The target is an ABC transporter.

Target sequence: MNYVAKQIKIGFSGVQVLHGVDFSVKPGEIHALLGHNGAGKSTLLKILAGVNMPDNGELMIGATPVRLASPRDALSHGIACVYQELRLIPGMSVWQNLFLGRERRKRNGFTDDVSMIAHTEKVLSDYHLDFSATDLVRDLSHPDKQMLEVVSNLDRDARFLFLDEPTTALEGAQADALLQAVQRIAREKQIGVVLVSHKLDEVLGVCDEATVMCGGRVIYNEGKKR

Starting binder sequence: MEYTQELLDKMIEVAKQDELVKEFFETGSIKDDEDSKYEPIFYPNGQITLRVSLPEGDPEEALYITFDEDFNIIEMASRTEEGVKEYR

All structures here are computed, so every effect on binding is a prediction, not a measurement.

Problem: In the starting binder, the first baseline, Ile41 on strand 2 rests against target Glu103, while Ser78 makes no lasting contact. Is binding predicted to be better or worse after Ile41→Asp/Ser78→Ala?

Solution: Worse, apparently, so the baseline stays. Asp41 forms a salt bridge with target Arg105 and touches Thr111, but sits close to Glu103. Repulsion between the two acids may outweigh the new bridge.

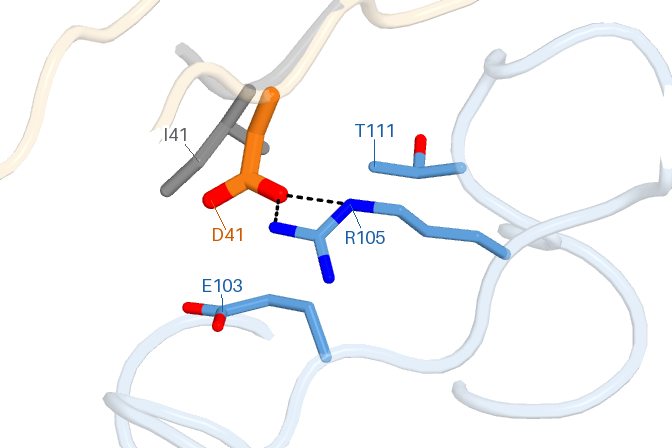
Ile41→Asp, with the old side chain gray, the new one orange, and target Glu103, Arg105 and Thr111 blue. The close-ups each come from a single predicted structure, whose polar contacts are dashed; the text goes by what most predictions agree on, which may be fewer bonds.

Problem: Binder Ile41 lies against target Glu103, and the binder's loop residue Glu81 grazes target Val51 and Arg87. True or false: Ile41→Thr/Glu81→Asp is predicted to cost some binding.

Solution: True, modeled binding drops, and neither replacement is kept. Thr41 only brushes target Glu103 and Thr111, and Asp81 has no stable partner. Both polar substitutes for Ile41 fare worse, suggesting that its hydrophobic bulk matters, though neither is tested alone.

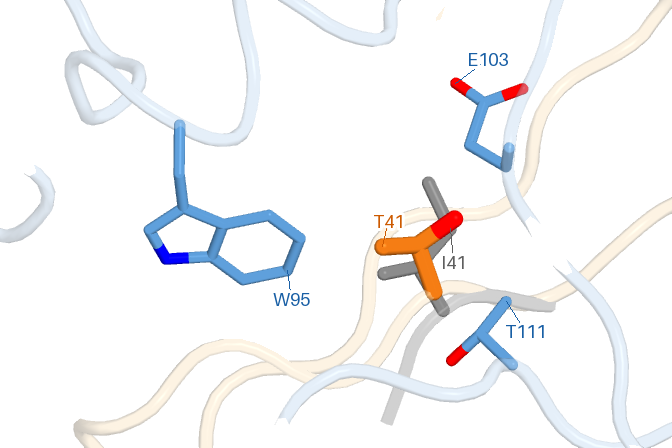
Ile41→Thr near target Trp95, Glu103 and Thr111, with the old binder superimposed on the new pose.

Problem: Binder loop residues Gly57 and Glu81 lightly touch the target, the former at Arg72 and the latter at Val51 and Arg87. Verdict on Gly57→Leu/Glu81→Ala?

Solution: Neutral in the prediction, so the baseline stands. Leu57 makes no lasting contact, and Ala81 still grazes target Arg87. Neither original residue seems to contribute much.

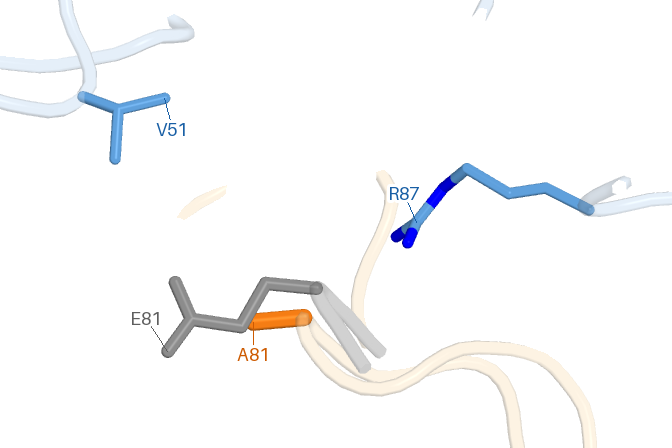
Glu81→Ala beside target Val51 and Arg87.

Problem: Binder Glu81 only skims target Val51 and Arg87. Would the Glu81→Tyr variant be preferred over the baseline?

Solution: Yes, it is predicted to bind better and becomes the baseline. Tyr81 nestles against target Val51, Pro71, Tyr83 and Arg87, its broad ring probably covering surface that glutamate, aspartate and alanine cannot. Binder Glu60 also gains a backbone hydrogen bond to target Arg87, while binder Glu86 loses its bond to target Gly91.

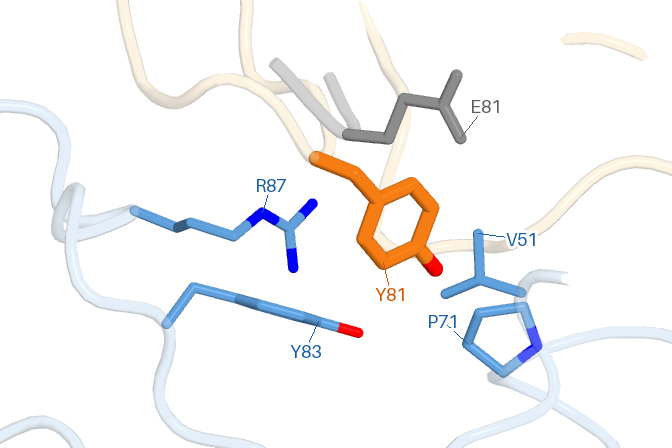
Glu81→Tyr among target Val51, Pro71, Tyr83 and Arg87.

Problem: Binder Arg79 on strand 5 hydrogen-bonds to the backbone of target Arg87 and, despite their like charges, lies against that residue, as well as Ile89 and Leu100. Binder Glu86 on strand 6 touches target Pro90 and forms a salt bridge with Arg138. Tighter or looser binding after Arg79→Asn/Glu86→Asp?

Solution: Looser, by prediction, and the variant is dropped. Asn79 hydrogen-bonds to target Arg87 and touches Ile89 but misses Leu100. Asp86 keeps the bridge but loses target Pro90. The shorter side chains probably give up useful packing.

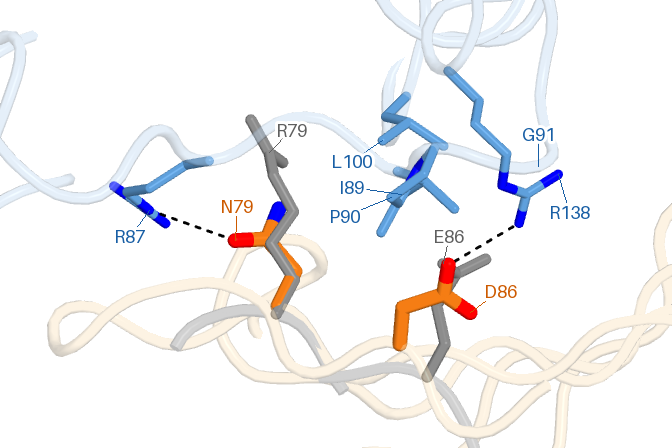
Arg79→Asn/Glu86→Asp with target Arg87, Ile89, Pro90, Gly91, Leu100 and Arg138.

Problem: In a binder loop, Leu54 has no stable target partner, and Pro59 leans on target Arg72. Would the binder bind better or worse after Leu54→Asn/Pro59→Tyr?

Solution: Better, according to the model, and both replacements carry forward. Their own contacts do not explain why: Asn54 has no lasting ones, and Tyr59 merely grazes target Arg72. The loop may settle differently, since binder Asp58 gains a hydrogen bond to target Ser70 while binder Glu60 loses salt bridges to target Arg87 and Arg156. Binder Glu86 also regains its bond to target Gly91.

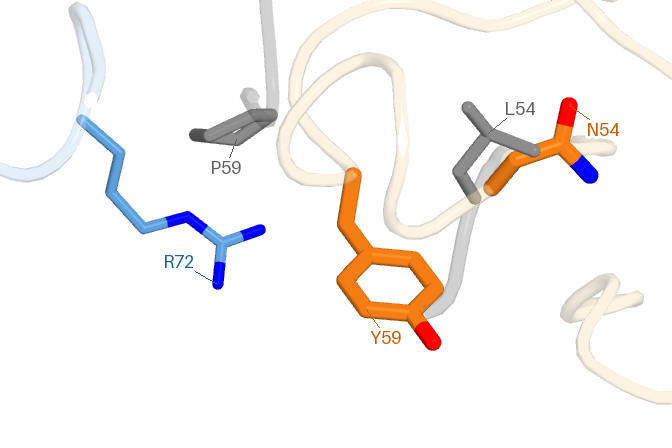
Leu54→Asn/Pro59→Tyr with target Arg72.

Problem: Binder Tyr81 rests on target Pro71 and Arg87, and binder Glu86 engages target Pro90, Gly91 and Arg138. True or false: Tyr81→Asn/Glu86→Asp would cost some binding.

Solution: True, and the predicted loss is large, so the baseline stays. Asn81 scarcely reaches target Arg87, and Asp86 retains only the salt bridge with target Arg138. Losing the ring and shortening the acid may both contribute.

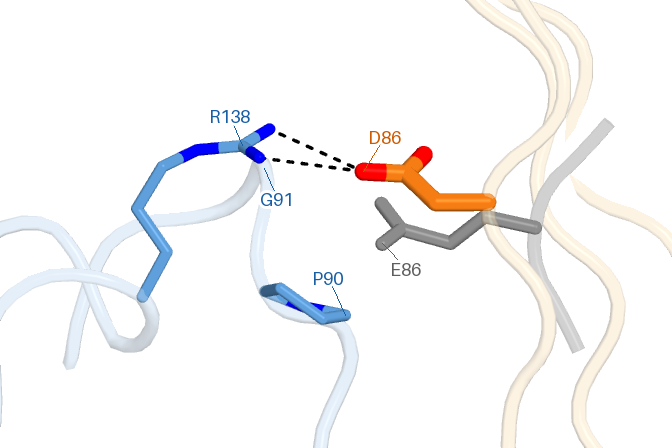
Glu86→Asp beside target Pro90, Gly91 and Arg138.

Problem: Binder Phe42 on strand 2 touches target Phe110 and pairs backbone to backbone with Thr111. Binder Glu82, in a loop, brushes target Glu85. Verdict on Phe42→Leu/Glu82→Tyr?

Solution: Neutral for computed binding, and neither is adopted. Leu42 preserves both interactions, suggesting that this position does not require a ring. Tyr82 reaches target Val51, but losses elsewhere, including binder Asp58's bond to target Ser70, may offset that.

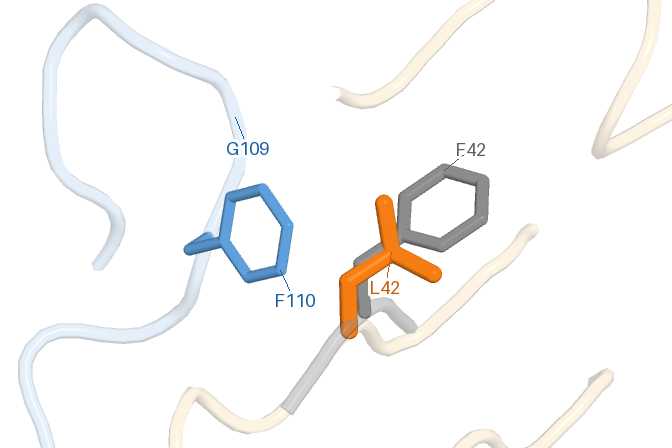
Phe42→Leu beside target Gly109 and Phe110.

Problem: Binder loop residue Pro44 sits against target Asp113, while binder Glu34 makes no lasting contact. Would the Glu34→Asp/Pro44→Tyr variant be preferred over the baseline?

Solution: No; neither design is predicted to bind better. Asp34 stays unengaged, and Tyr44 contacts target Trp95, Asp113 and Ile117. However, binder Phe42 trades target Phe110 and the Thr111 backbone bond for Met92, Trp95 and Gln96. The strand seems to shift without a net gain.

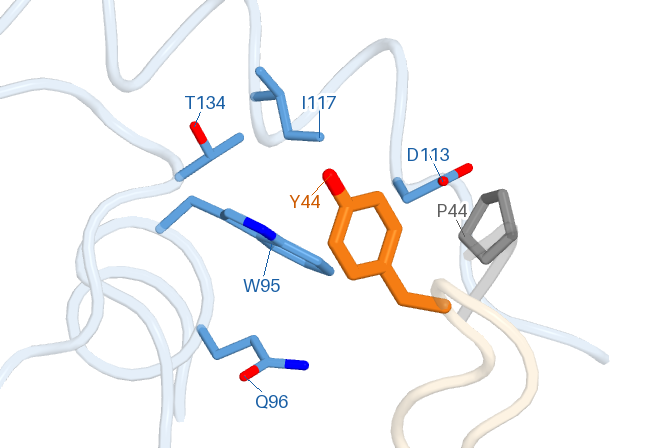
Pro44→Tyr near target Trp95, Gln96, Asp113, Ile117 and Thr134, with the old binder superimposed on the new pose.

Problem: Binder Thr80 on strand 5 hydrogen-bonds through its backbone to target Arg87. Binder Gly83 on strand 6 skims target Glu85, Leu86 and Arg87. Tighter or looser binding after Thr80→Tyr/Gly83→Trp?

Solution: Far looser in the prediction, and the variant is set aside. It cannot be placed reliably on the target, so its contacts are unknown. Large rings may crowd the target's Arg87 loop or distort the binder's turn, but that is conjecture.

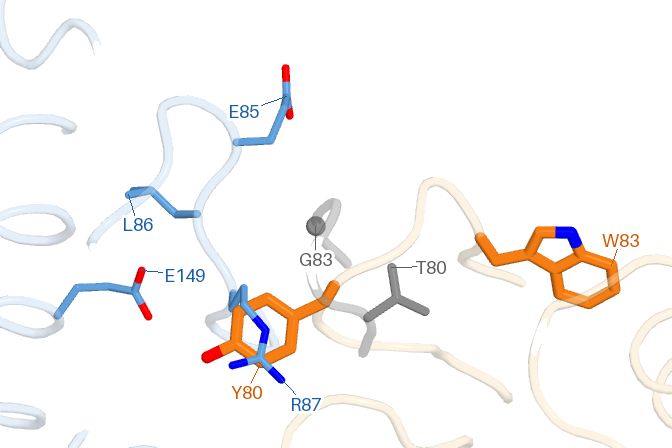
Thr80→Tyr/Gly83→Trp superimposed on the earlier design's pose, with target Glu85, Leu86, Arg87 and Glu149.

Problem: Binder Pro44 touches target Asp113, and binder loop residue Glu61 has no stable partner. Would binding be better or worse after Pro44→Gly/Glu61→Gln?

Solution: Better, as modeled, and this becomes the baseline. The Gly44 backbone hydrogen-bonds to target Thr111 and Asp113, and that of binder Asn45 also bonds to Asp113. Glycine's flexibility and backbone NH, which proline lacks, plausibly allow this fit. Gln61 makes no lasting contact but cannot be discounted, since nearby binder Tyr59 now settles on target Leu100 and Gly101.

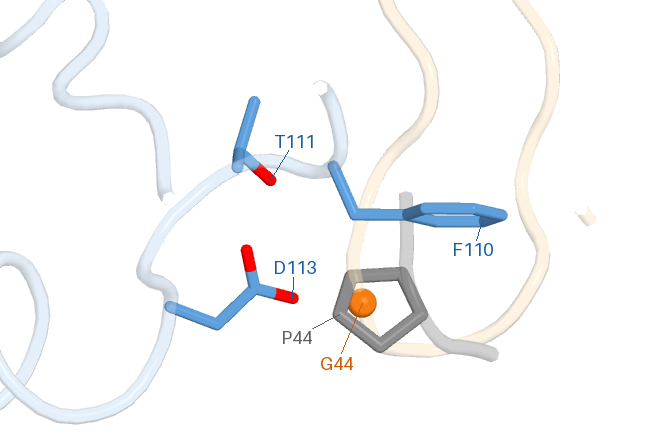
Pro44→Gly beside target Phe110, Thr111 and Asp113.

Problem: Binder loop residue Glu60 now holds target Arg87 by a salt bridge and a backbone hydrogen bond. Binder Val84 on strand 6 touches target Arg87 and Ile89. True or false: Glu60→Ala/Val84→Leu would cost some binding.

Solution: True, predicted binding falls, and the baseline stands. Ala60 keeps only the backbone bond. Leu84 adds target Pro90, but binder Tyr64 loses target Met92, and binder Arg79 loses target Ile89 and Leu100. The missing charge, the disturbed packing or both could be responsible.

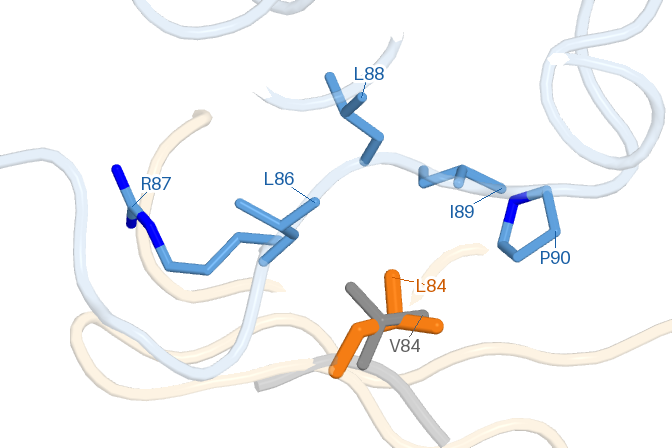
Val84→Leu along target Leu86, Arg87, Leu88, Ile89 and Pro90.

Problem: Binder Glu39 on strand 2 forms a salt bridge with target Arg105, close to the like-charged Glu103. Binder Tyr59 lies on target Leu100, Gly101 and Arg156, hydrogen-bonding to the last. Verdict on Glu39→Lys/Tyr59→Ser?

Solution: Detrimental to predicted binding, so neither is kept. Lys39 finds no stable partner, and Ser59 only brushes target Leu100 and Gly101. Reversing the charge and removing the ring are both plausible causes.

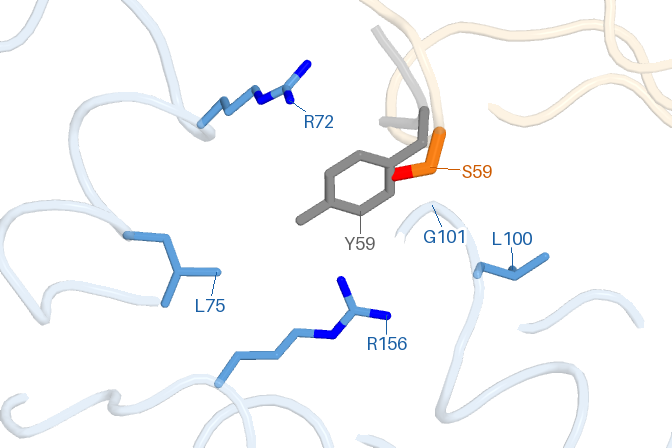
Tyr59→Ser with target Arg72, Leu75, Leu100, Gly101 and Arg156.

Problem: Binder loop residue Asp58 forms a salt bridge with target Arg72, and binder Thr80's backbone bonds to target Arg87. Would the Asp58→Asn/Thr80→Ala variant be preferred over the baseline?

Solution: No, the baseline is expected to bind better. Uncharged Asn58 hardly touches target Arg72, making the lost bridge a likely cause. Ala80 keeps its backbone bond but may also matter, as neighboring binder Tyr81 slips off target Arg87.

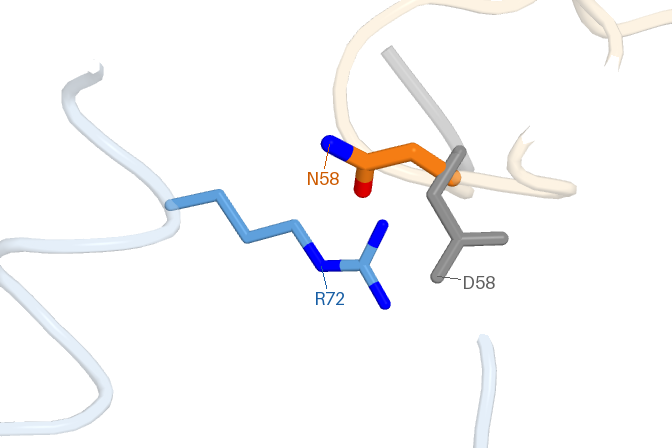
Asp58→Asn beside target Arg72.

Problem: Binder loop residue Asn45 hydrogen-bonds through its backbone to target Asp113. Tighter or looser binding after Asn45→Lys?

Solution: Neither, really, in the model, so Asn45 stays. Lys45 makes no lasting contact, even with the target's oppositely charged Asp113. A backbone bond to target Thr111 passes from binder Gly44 to Phe42, suggesting that this segment tolerates small rearrangements.

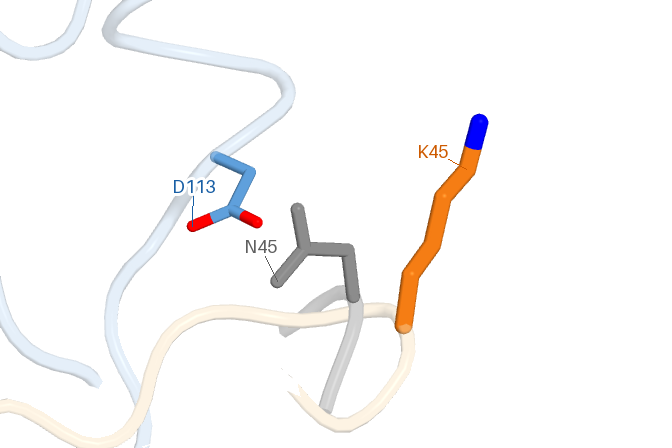
Asn45→Lys beside target Asp113.

Problem: Binder loop residue Glu56 grazes target Ser70, and binder Glu60 has its salt bridge and backbone bond with target Arg87. Would the binder bind better or worse after Glu56→Ser/Glu60→Trp?

Solution: Worse, the prediction suggests, and the baseline is retained. Ser56 has no stable partner, and Trp60 lies against target Pro71 and Arg87 without either polar link. Binder Asp58 also loses its bridge to target Arg72, and binder Tyr59 leaves target Leu100. The bulky ring may displace the loop.

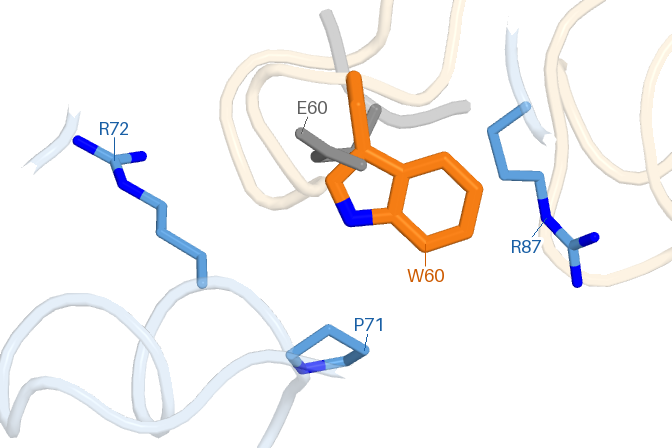
Glu60→Trp among target Pro71, Arg72 and Arg87.

The best design overall carries Pro44→Gly/Leu54→Asn/Pro59→Tyr/Glu61→Gln/Glu81→Tyr. It is predicted to bind far better than the starting binder, and its interface is modeled with confidence.

Final binder sequence: MEYTQELLDKMIEVAKQDELVKEFFETGSIKDDEDSKYEPIFYGNGQITLRVSNPEGDYEQALYITFDEDFNIIEMASRTYEGVKEYR

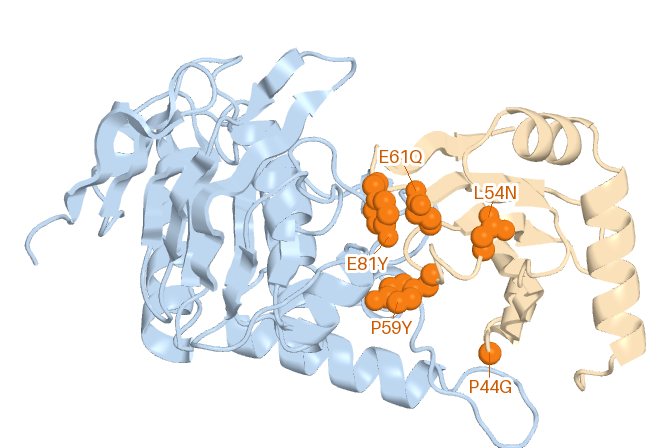
The final complex, with the target pale blue, the binder pale orange, and side chains that differ from the start as orange spheres.

The predictions favor an aromatic ring at binder position 81, against target Pro71 and Arg87; tyrosine there is the only gain traced to a single replacement. Paired replacements also support tyrosine at 59 over target Leu100 and Gly101, and flexible glycine at 44 beside target Thr111 and Asp113. Along strand 2, they favor hydrophobic isoleucine at 41 and accept phenylalanine or leucine at 42.

The target's arginines appear to want acidic partners: binder Glu39, Asp58, Glu60 and Glu86 meet target Arg105, Arg72, Arg87 and Arg138, respectively. Reach seems to count too, with the binder's long Arg79 joining Tyr64 and Val84 around target Ile89, and binder Glu86 extending to target Pro90.

The predictions argue against removing those negative charges, shortening binder residues 79 and 86, placing small polar residues at 41, or putting large rings at 80 and 83 together. They favor added bulk where it gains packing while leaving the neighboring contacts largely in place.